The target is a resolvase/invertase-type recombinase catalytic domain-containing protein from Candidatus Shapirobacteria.

Target sequence: MTRSLSKDTEIKISVADPEEISSINWPKTNRSSYDSKILENDKRIELILSQLSNDGSQGIVISAEGRYSSIDLKEYINGFQIRMQQRGIRVQMSEQIDPDASGADLKKFIVRKIGY

Starting binder: NNPRKPAMIQIDSEFDPDGKWVTVQVSVDINGEPRLVETVRVPAEEKDEAKEEAKRKAKRVIRQ

Co-folded model of the target and the binder:
Amino acid sequence: MTRSLSKDTEIKISVADPEEISSINWPKTNRSSYDSKILENDKRIELILSQLSNDGSQGIVISAEGRYSSIDLKEYINGFQIRMQQRGIRVQMSEQIDPDASGADLKKFIVRKIGY
Amino acid sequence: NNPRKPAMIQIDSEFDPDGKWVTVQVSVDINGEPRLVETVRVPAEEKDEAKEEAKRKAKRVIRQ
């Protein structure tokens, strides 16, 4: 059920003091380090994709480095298209897979921006 | 003697606008020529399983 504001009402918005934020017993965010890495990378990619044309001719390449890079890359791309859709960005995804690789076979993740 | 180019498996996926279905398309790129292996449309929760099956089929195509 939605109600409109009175015509006399003005909504005020200000940045909260950090002490006011810290004084609140917020719900725990026990998965924050993993979820924050996903969110941080999504924000970086969103910024890049927002600057691209949406005619399908432009995109990005995503890869990962490190000991567990293939596992982490696969985990990152899980749900990526839906997460971008929730941010208002439509993409197509292409996974480039080395058929001869043992175990960690995802090589890179290519995304192009398309229009709705 | 013609050196063999590496084969590469390409898996493309796209969710329907409502996010309930995903279309998965797998191709193999052999000697620079892409060849469609399979296109399937599955419920979104089956995406990973569909991709793994598509990958298995593509590997069989490469190795025949």

All structures and binding effects here are predictions from modelled interfaces, not measurements.

## Design 1

Q: Would changing binder Ala7 to Val and Ile9 to Leu give better or worse predicted binding than the starting design?

A: Worse, so the start remains the running best. In the binder's first strand, Ile9 pairs backbones with target Ile97 and packs against it and Pro99, which binder Ala7 only grazes. The variant has no reliable pose, possibly because leucine favors strands less than isoleucine.

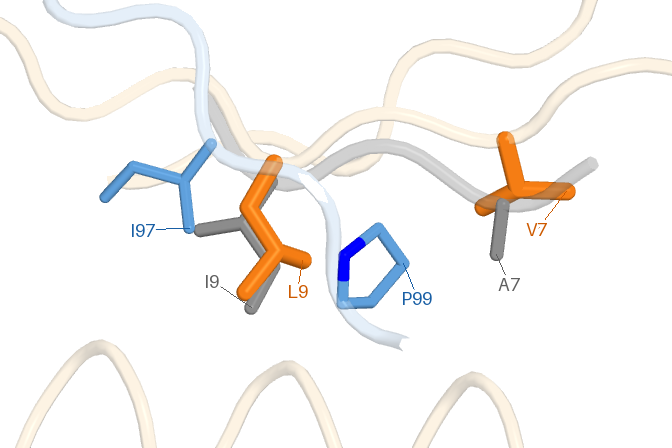
Ile9 to Leu and Ala7 to Val by target Ile97 and Pro99, with old side chains gray, new ones orange and target residues blue. Dashes in these pictures mark polar contacts in a single prediction; the description keeps to bonds found in a majority of the models.

## Design 2

Q: What do Phe15 to Lys and Pro17 to Leu do to predicted affinity?

A: They lower it, and are discarded. Binder Phe15 rests against target Gln81 and Ile82, while the backbone of loop residue Pro17 hydrogen-bonds to target Gln85. Losing a hydrophobic ring and a rigid proline may explain why no dependable pose emerges.

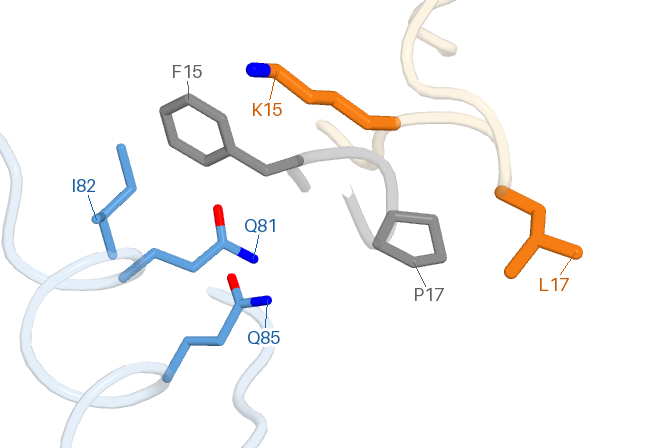
Phe15 to Lys and Pro17 to Leu near target Gln81, Ile82 and Gln85.

## Design 3

Q: Do Gln10 to Met and Lys55 to Met improve or worsen modelled binding?

A: They worsen it, and are dropped. Binder Gln10 hardly meets the target, but Lys55, in the binder's helix, lies against target Ile97 and forms a salt bridge with Asp105. Methionine cannot supply that charge, and the variant's placement is uncertain.

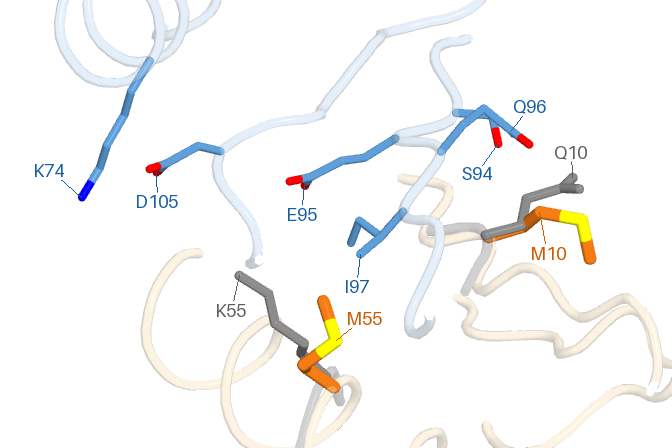
Lys55 to Met and Gln10 to Met near target Ile97 and Asp105.

## Design 4

Q: With Ile9 to Met and Asp12 to Arg, is predicted binding better or worse?

A: Worse, so the running best stands. Flexible methionine replaces the branched side chain against target Ile97 and Pro99, and bulky arginine replaces a short hydrogen-bond partner of target Ser94. Either could account for the lack of a convincing pose.

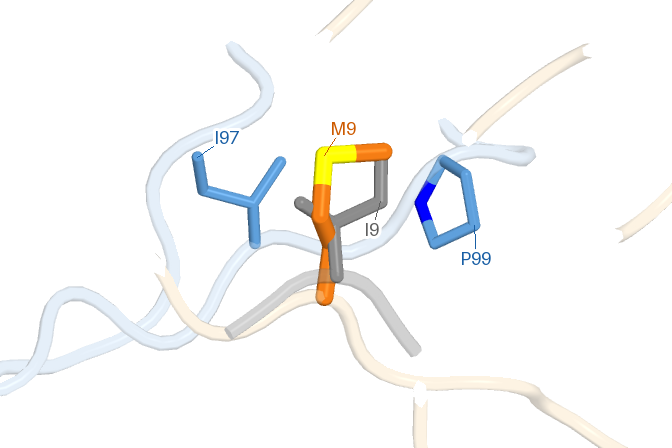
Ile9 to Met beside target Ile97 and Pro99.

## Design 5

Q: How do Ile9 to Leu and Lys59 to Arg affect computed affinity?

A: They lower it, and neither is kept. Both original side chains contact target Pro99, and the variant cannot be placed reliably. Leu9 has now appeared in two weaker designs, which casts suspicion on it without isolating it.

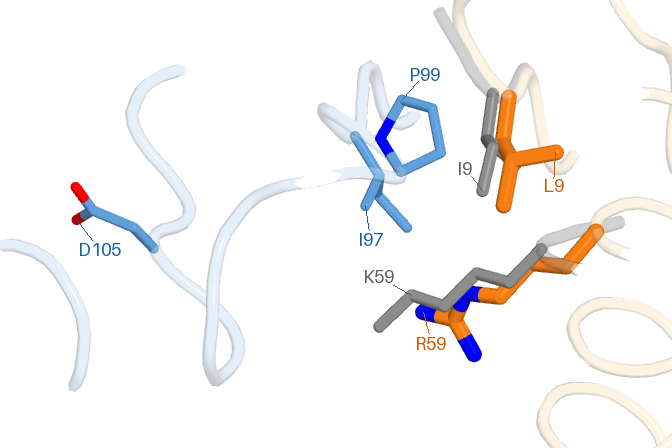
Ile9 to Leu and Lys59 to Arg near target Ile97, Pro99 and Asp105.

## Design 6

Q: Do Asp12 to Asn and Glu14 to Asp improve or worsen predicted binding?

A: They improve it greatly, making this the running best. Asn12 keeps the hydrogen bond to target Ser94 while shedding a charge. Asp14 retains the salt bridge to target Arg90 but loses a hydrogen bond to Gln92. Binder Ser13 gains two hydrogen bonds to target Gln81, and binder Phe15 switches its backbone bond from target Gln81 to Arg90, suggesting a better-seated strand.

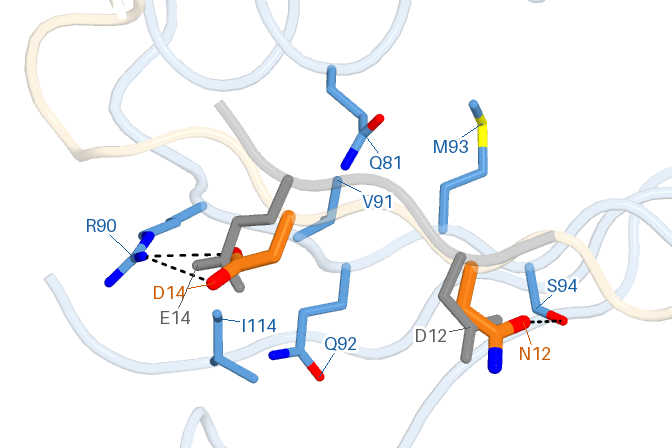
Glu14 to Asp and Asp12 to Asn near target Arg90, Gln92 and Ser94.

## Design 7

Q: Would Ser13 to Ala with Arg63 to Lys give better or worse modelled binding than the running best?

A: Much worse, so both are dropped. Ala13 still pairs with the backbone of target Met93, but both bonds to Gln81 vanish, as do the binder loop's bonds to target Gln85. Position 63 makes no lasting contact either way, so the missing serine hydroxyl is the likelier cause.

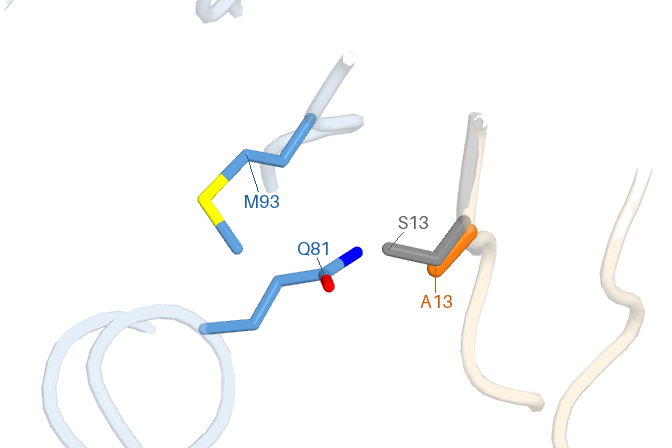
Ser13 to Ala beside target Gln81 and Met93.

## Design 8

Q: What do Ile11 to Arg and Ser13 to Trp do to predicted affinity?

A: They lower it, and are set aside. Arg11 keeps its contact with target Ile97 and adds a salt bridge to Glu95, while Trp13 packs against target Met93, Glu95 and Phe109. These gains apparently cannot offset losing position 13's bonds to target Gln81 and the bridge from binder Lys55 to target Asp105.

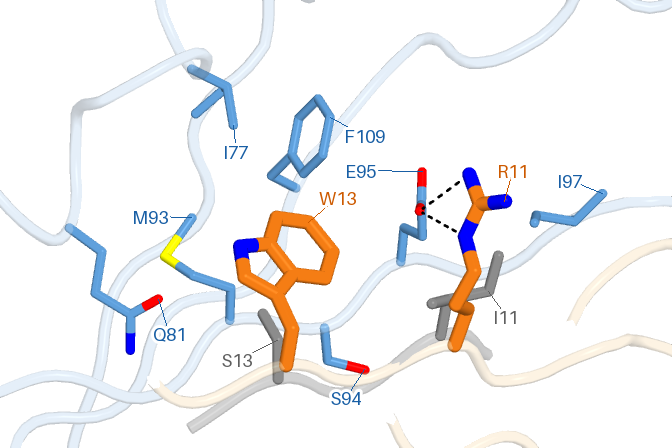
Ser13 to Trp and Ile11 to Arg near target Gln81, Glu95, Ile97 and Phe109.

## Design 9

Q: Do Gln10 to Asn and Ile11 to Leu help or hurt computed binding?

A: They hurt it, so the running best stays. Position 10 remains peripheral, and Leu11 preserves the backbone bond to target Glu95 and the packing on Ile97. The cost may lie in the binder's helix, where Lys51 stops packing against target Glu95 and Lys55 loses its bridge to target Asp105.

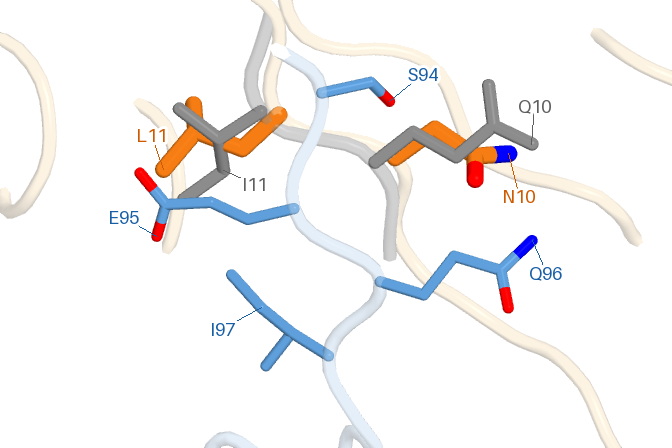
Ile11 to Leu and Gln10 to Asn along target Ser94 to Ile97.

## Design 10

Q: With Asp14 to Glu and Lys59 to Leu, is predicted binding better or worse?

A: Neither; it is about the same, and the pair is not kept. The longer Glu14 holds target Arg90, regains the hydrogen bond to Gln92 and reaches Ile114. Leu59 contacts target Pro99 as lysine did, while binder Lys51 loses its packing against target Glu95.

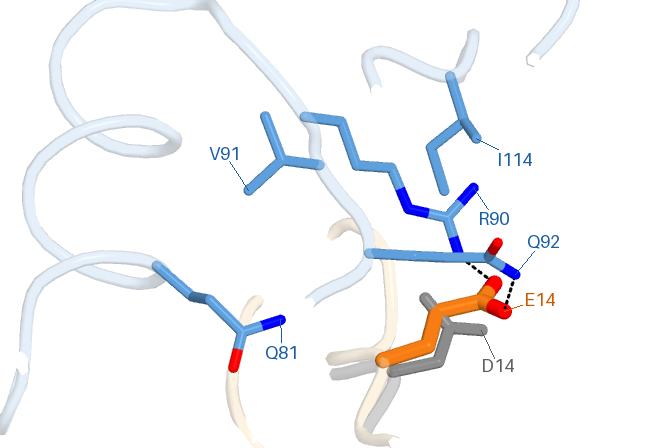
Asp14 to Glu near target Arg90, Gln92 and Ile114.

## Design 11

Q: How do Ile9 to Thr and Ile11 to Asn affect modelled affinity?

A: They lower it sharply, and are discarded. Both isoleucines pack against target Ile97, and their smaller, polar replacements probably strip away that hydrophobic cover. No trustworthy pose results.

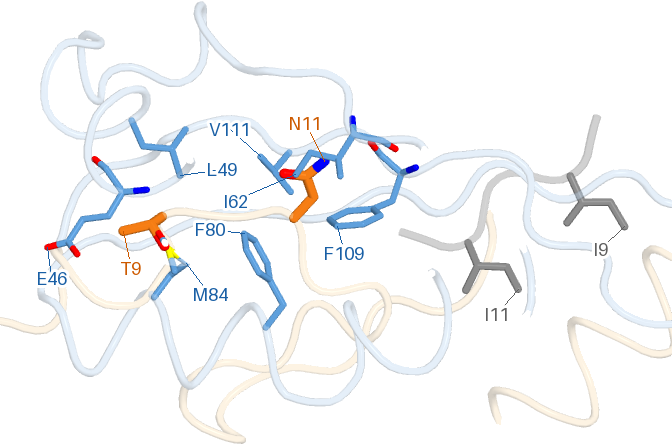
Ile9 to Thr and Ile11 to Asn, with the variant overlaid on the earlier pose and target Leu49, Phe80, Met84 and Phe109 among the residues drawn.

## Design 12

Q: Do Asp14 to Glu and Ile62 to Val improve or worsen predicted binding?

A: They improve it, giving a new running best. Glu14 again adds a hydrogen bond to target Gln92 and contact with Ile114, and the smaller Val62 still meets target Pro99. Salt bridges appear from binder Arg4 to target Asp100 and from binder Glu52 to target Lys74. Glu14 brought no net gain alongside Leu59, so its partner substitution seems to matter.

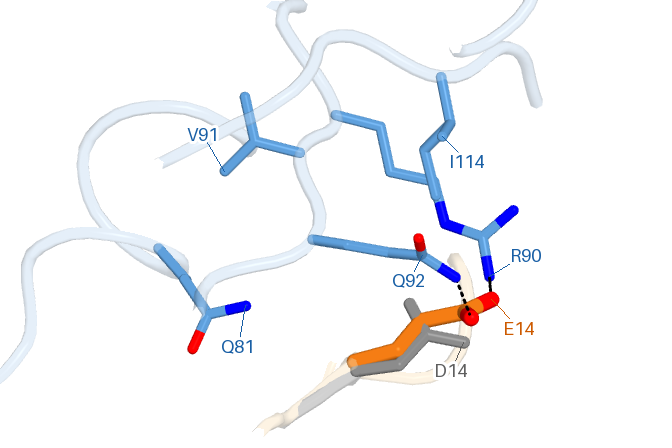
Asp14 to Glu beside target Arg90, Gln92 and Ile114.

## Design 13

Q: Would Arg4 to Glu with Lys47 to Glu give better or worse computed binding than the running best?

A: About the same, so neither carries forward. The charge reversals remove position 4's salt bridge to target Asp100 and position 47's hydrogen bond to target Asn78. Both contacts with these target loops seem dispensable.

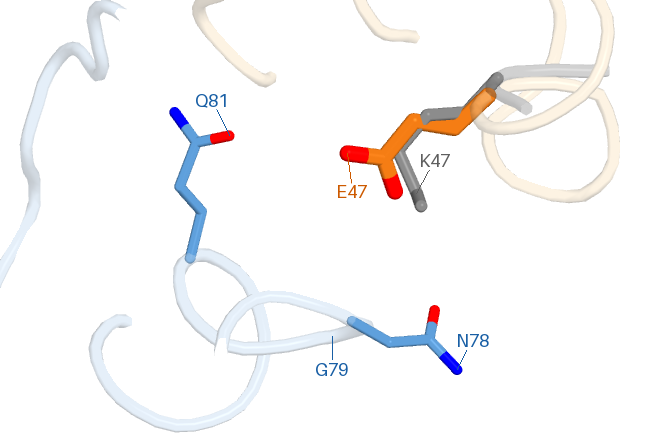
Lys47 to Glu near target Asn78, Gly79 and Gln81.

## Design 14

Q: What do Ser13 to Phe and Gly19 to Asn do to predicted affinity?

A: They lower it greatly, and are dropped. Phe13 touches target Glu95 but forfeits the bonds to Gln81 and the backbone pairing with Met93. Binder residues 14 and 15 also lose contacts, suggesting that the ring displaces the strand. Asn19's packing against target Ile82 does not rescue the design.

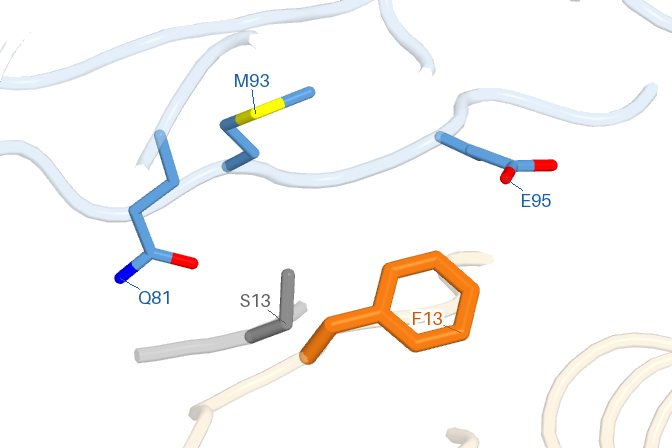
Ser13 to Phe near target Gln81, Met93 and Glu95.

## Design 15

Q: Do Glu14 to Pro and Lys55 to Glu help or hurt modelled binding?

A: They hurt it badly, leaving the running best unchanged. Proline cannot form a salt bridge with target Arg90 and tends to break strands, while Glu55 would face target Asp105 with a like charge. Either might explain the absence of a credible pose.

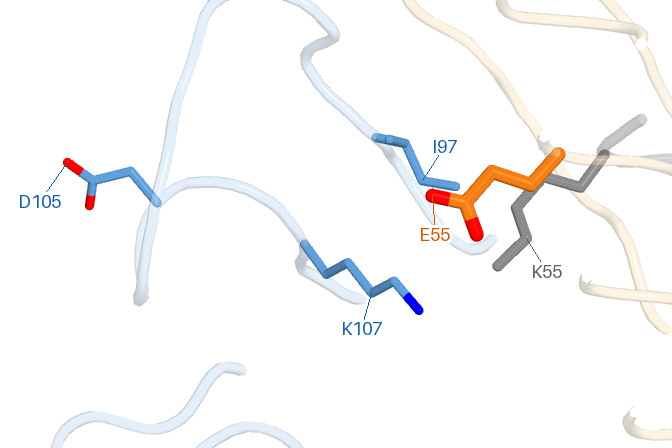
Lys55 to Glu near target Ile97, Asp105 and Lys107.

## Design 16

Q: With Gln10 to Ala and Lys55 to Leu, is predicted binding better or worse?

A: Worse, and neither is kept. Position 10 stays marginal. Leu55 still touches target Ile97 and avoids the like charge of Lys74, but gives up the bridge to Asp105. Binder Ile9 also stops packing against target Ile97, and binder Glu52 loses target Lys74. Hydrophobic contact alone appears insufficient at position 55.

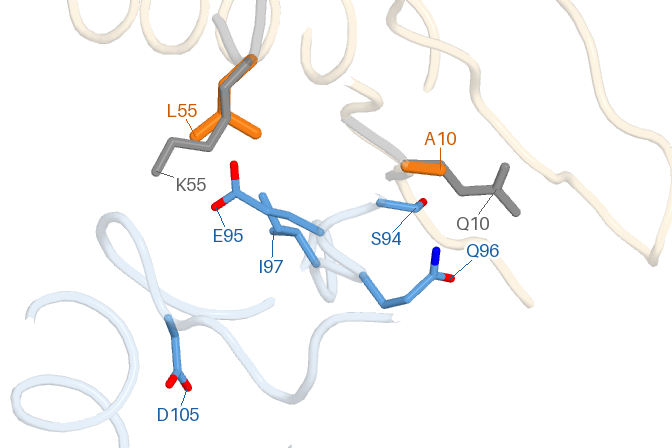
Lys55 to Leu and Gln10 to Ala near target Gln96, Ile97 and Asp105.

## Design 17

Q: How do Phe15 to Leu and Asp16 to Glu affect computed affinity?

A: They leave it essentially unchanged, so the running best stays. Leu15 covers target Gln81 and Ile82 as phenylalanine did and also touches Gln85, while Glu16 keeps the backbone bond to target Gln85. An aromatic ring seems unnecessary here.

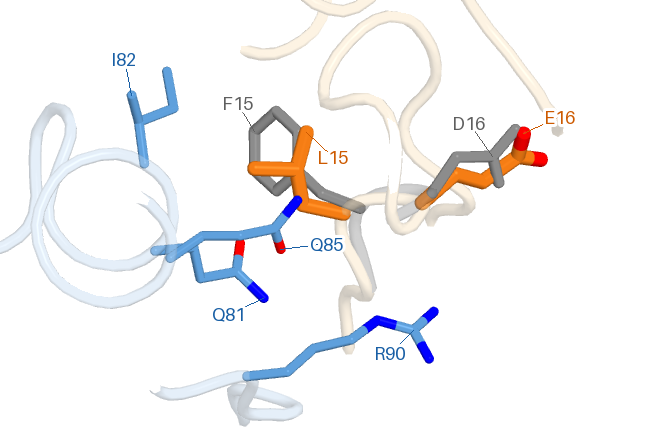
Phe15 to Leu and Asp16 to Glu near target Gln81, Ile82, Gln85 and Arg90.

## Design 18

Q: Do Phe15 to Gln and Glu52 to Tyr improve or worsen predicted binding?

A: They worsen it greatly, and are discarded. Polar Gln15 still touches target Ile82 but loses the packing on Gln81 and the backbone bond to Arg90. Tyr52 gives up the salt bridge to target Lys74. Either loss could be responsible.

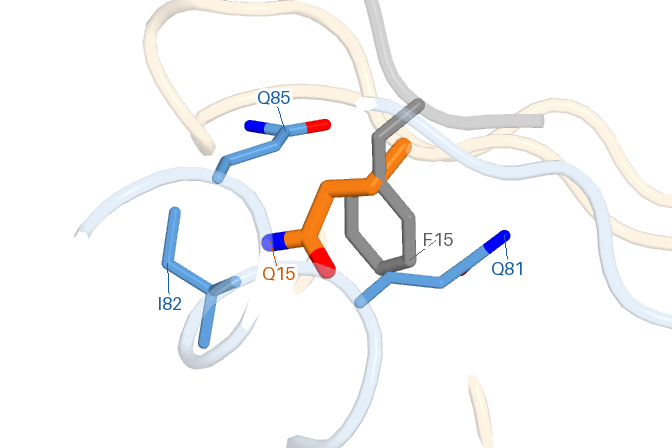
Phe15 to Gln beside target Gln81, Ile82 and Gln85.

## What this target wants

The overall best is design 12: NNPRKPAMIQINSEFDPDGKWVTVQVSVDINGEPRLVETVRVPAEEKDEAKEEAKRKAKRVVRQ

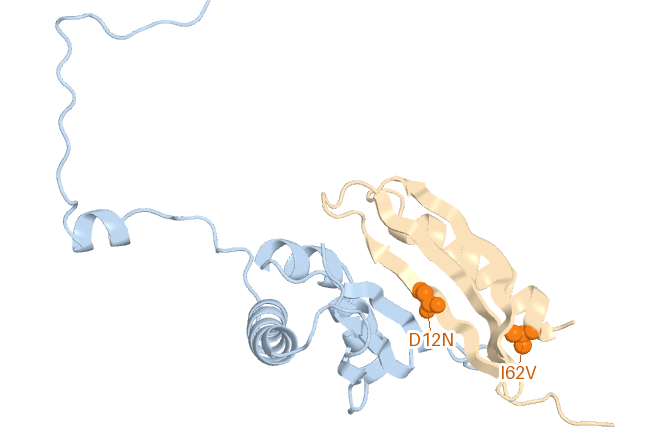
The final complex, with the target pale blue, the binder pale orange and side chains that differ from the start as orange spheres.

This design is predicted to bind far better than the start, with a confidently modelled interface. Position 14 has returned to glutamate, so only Asp12 to Asn and Ile62 to Val remain.

The predictions favor a binder strand whose residues 9, 11 and 13 pair with the backbones of target Ile97, Glu95 and Met93. Along it, they favor isoleucines at 9 and 11 against target Ile97, asparagine at 12 for Ser94, serine at 13 for Gln81, an acid at 14 for Arg90, and phenylalanine or leucine at 15 against Ile82. On the binder's helix, they favor Lys55 for target Asp105, Val62 against target Pro99 and possibly Glu52 for target Lys74.

Since substitutions came in pairs, individual effects are inferred. The predictions argue against replacing either isoleucine, even with leucine, putting alanine or aromatics at 13, proline at 14 or polar side chains at 15, and removing the positive charge at 55.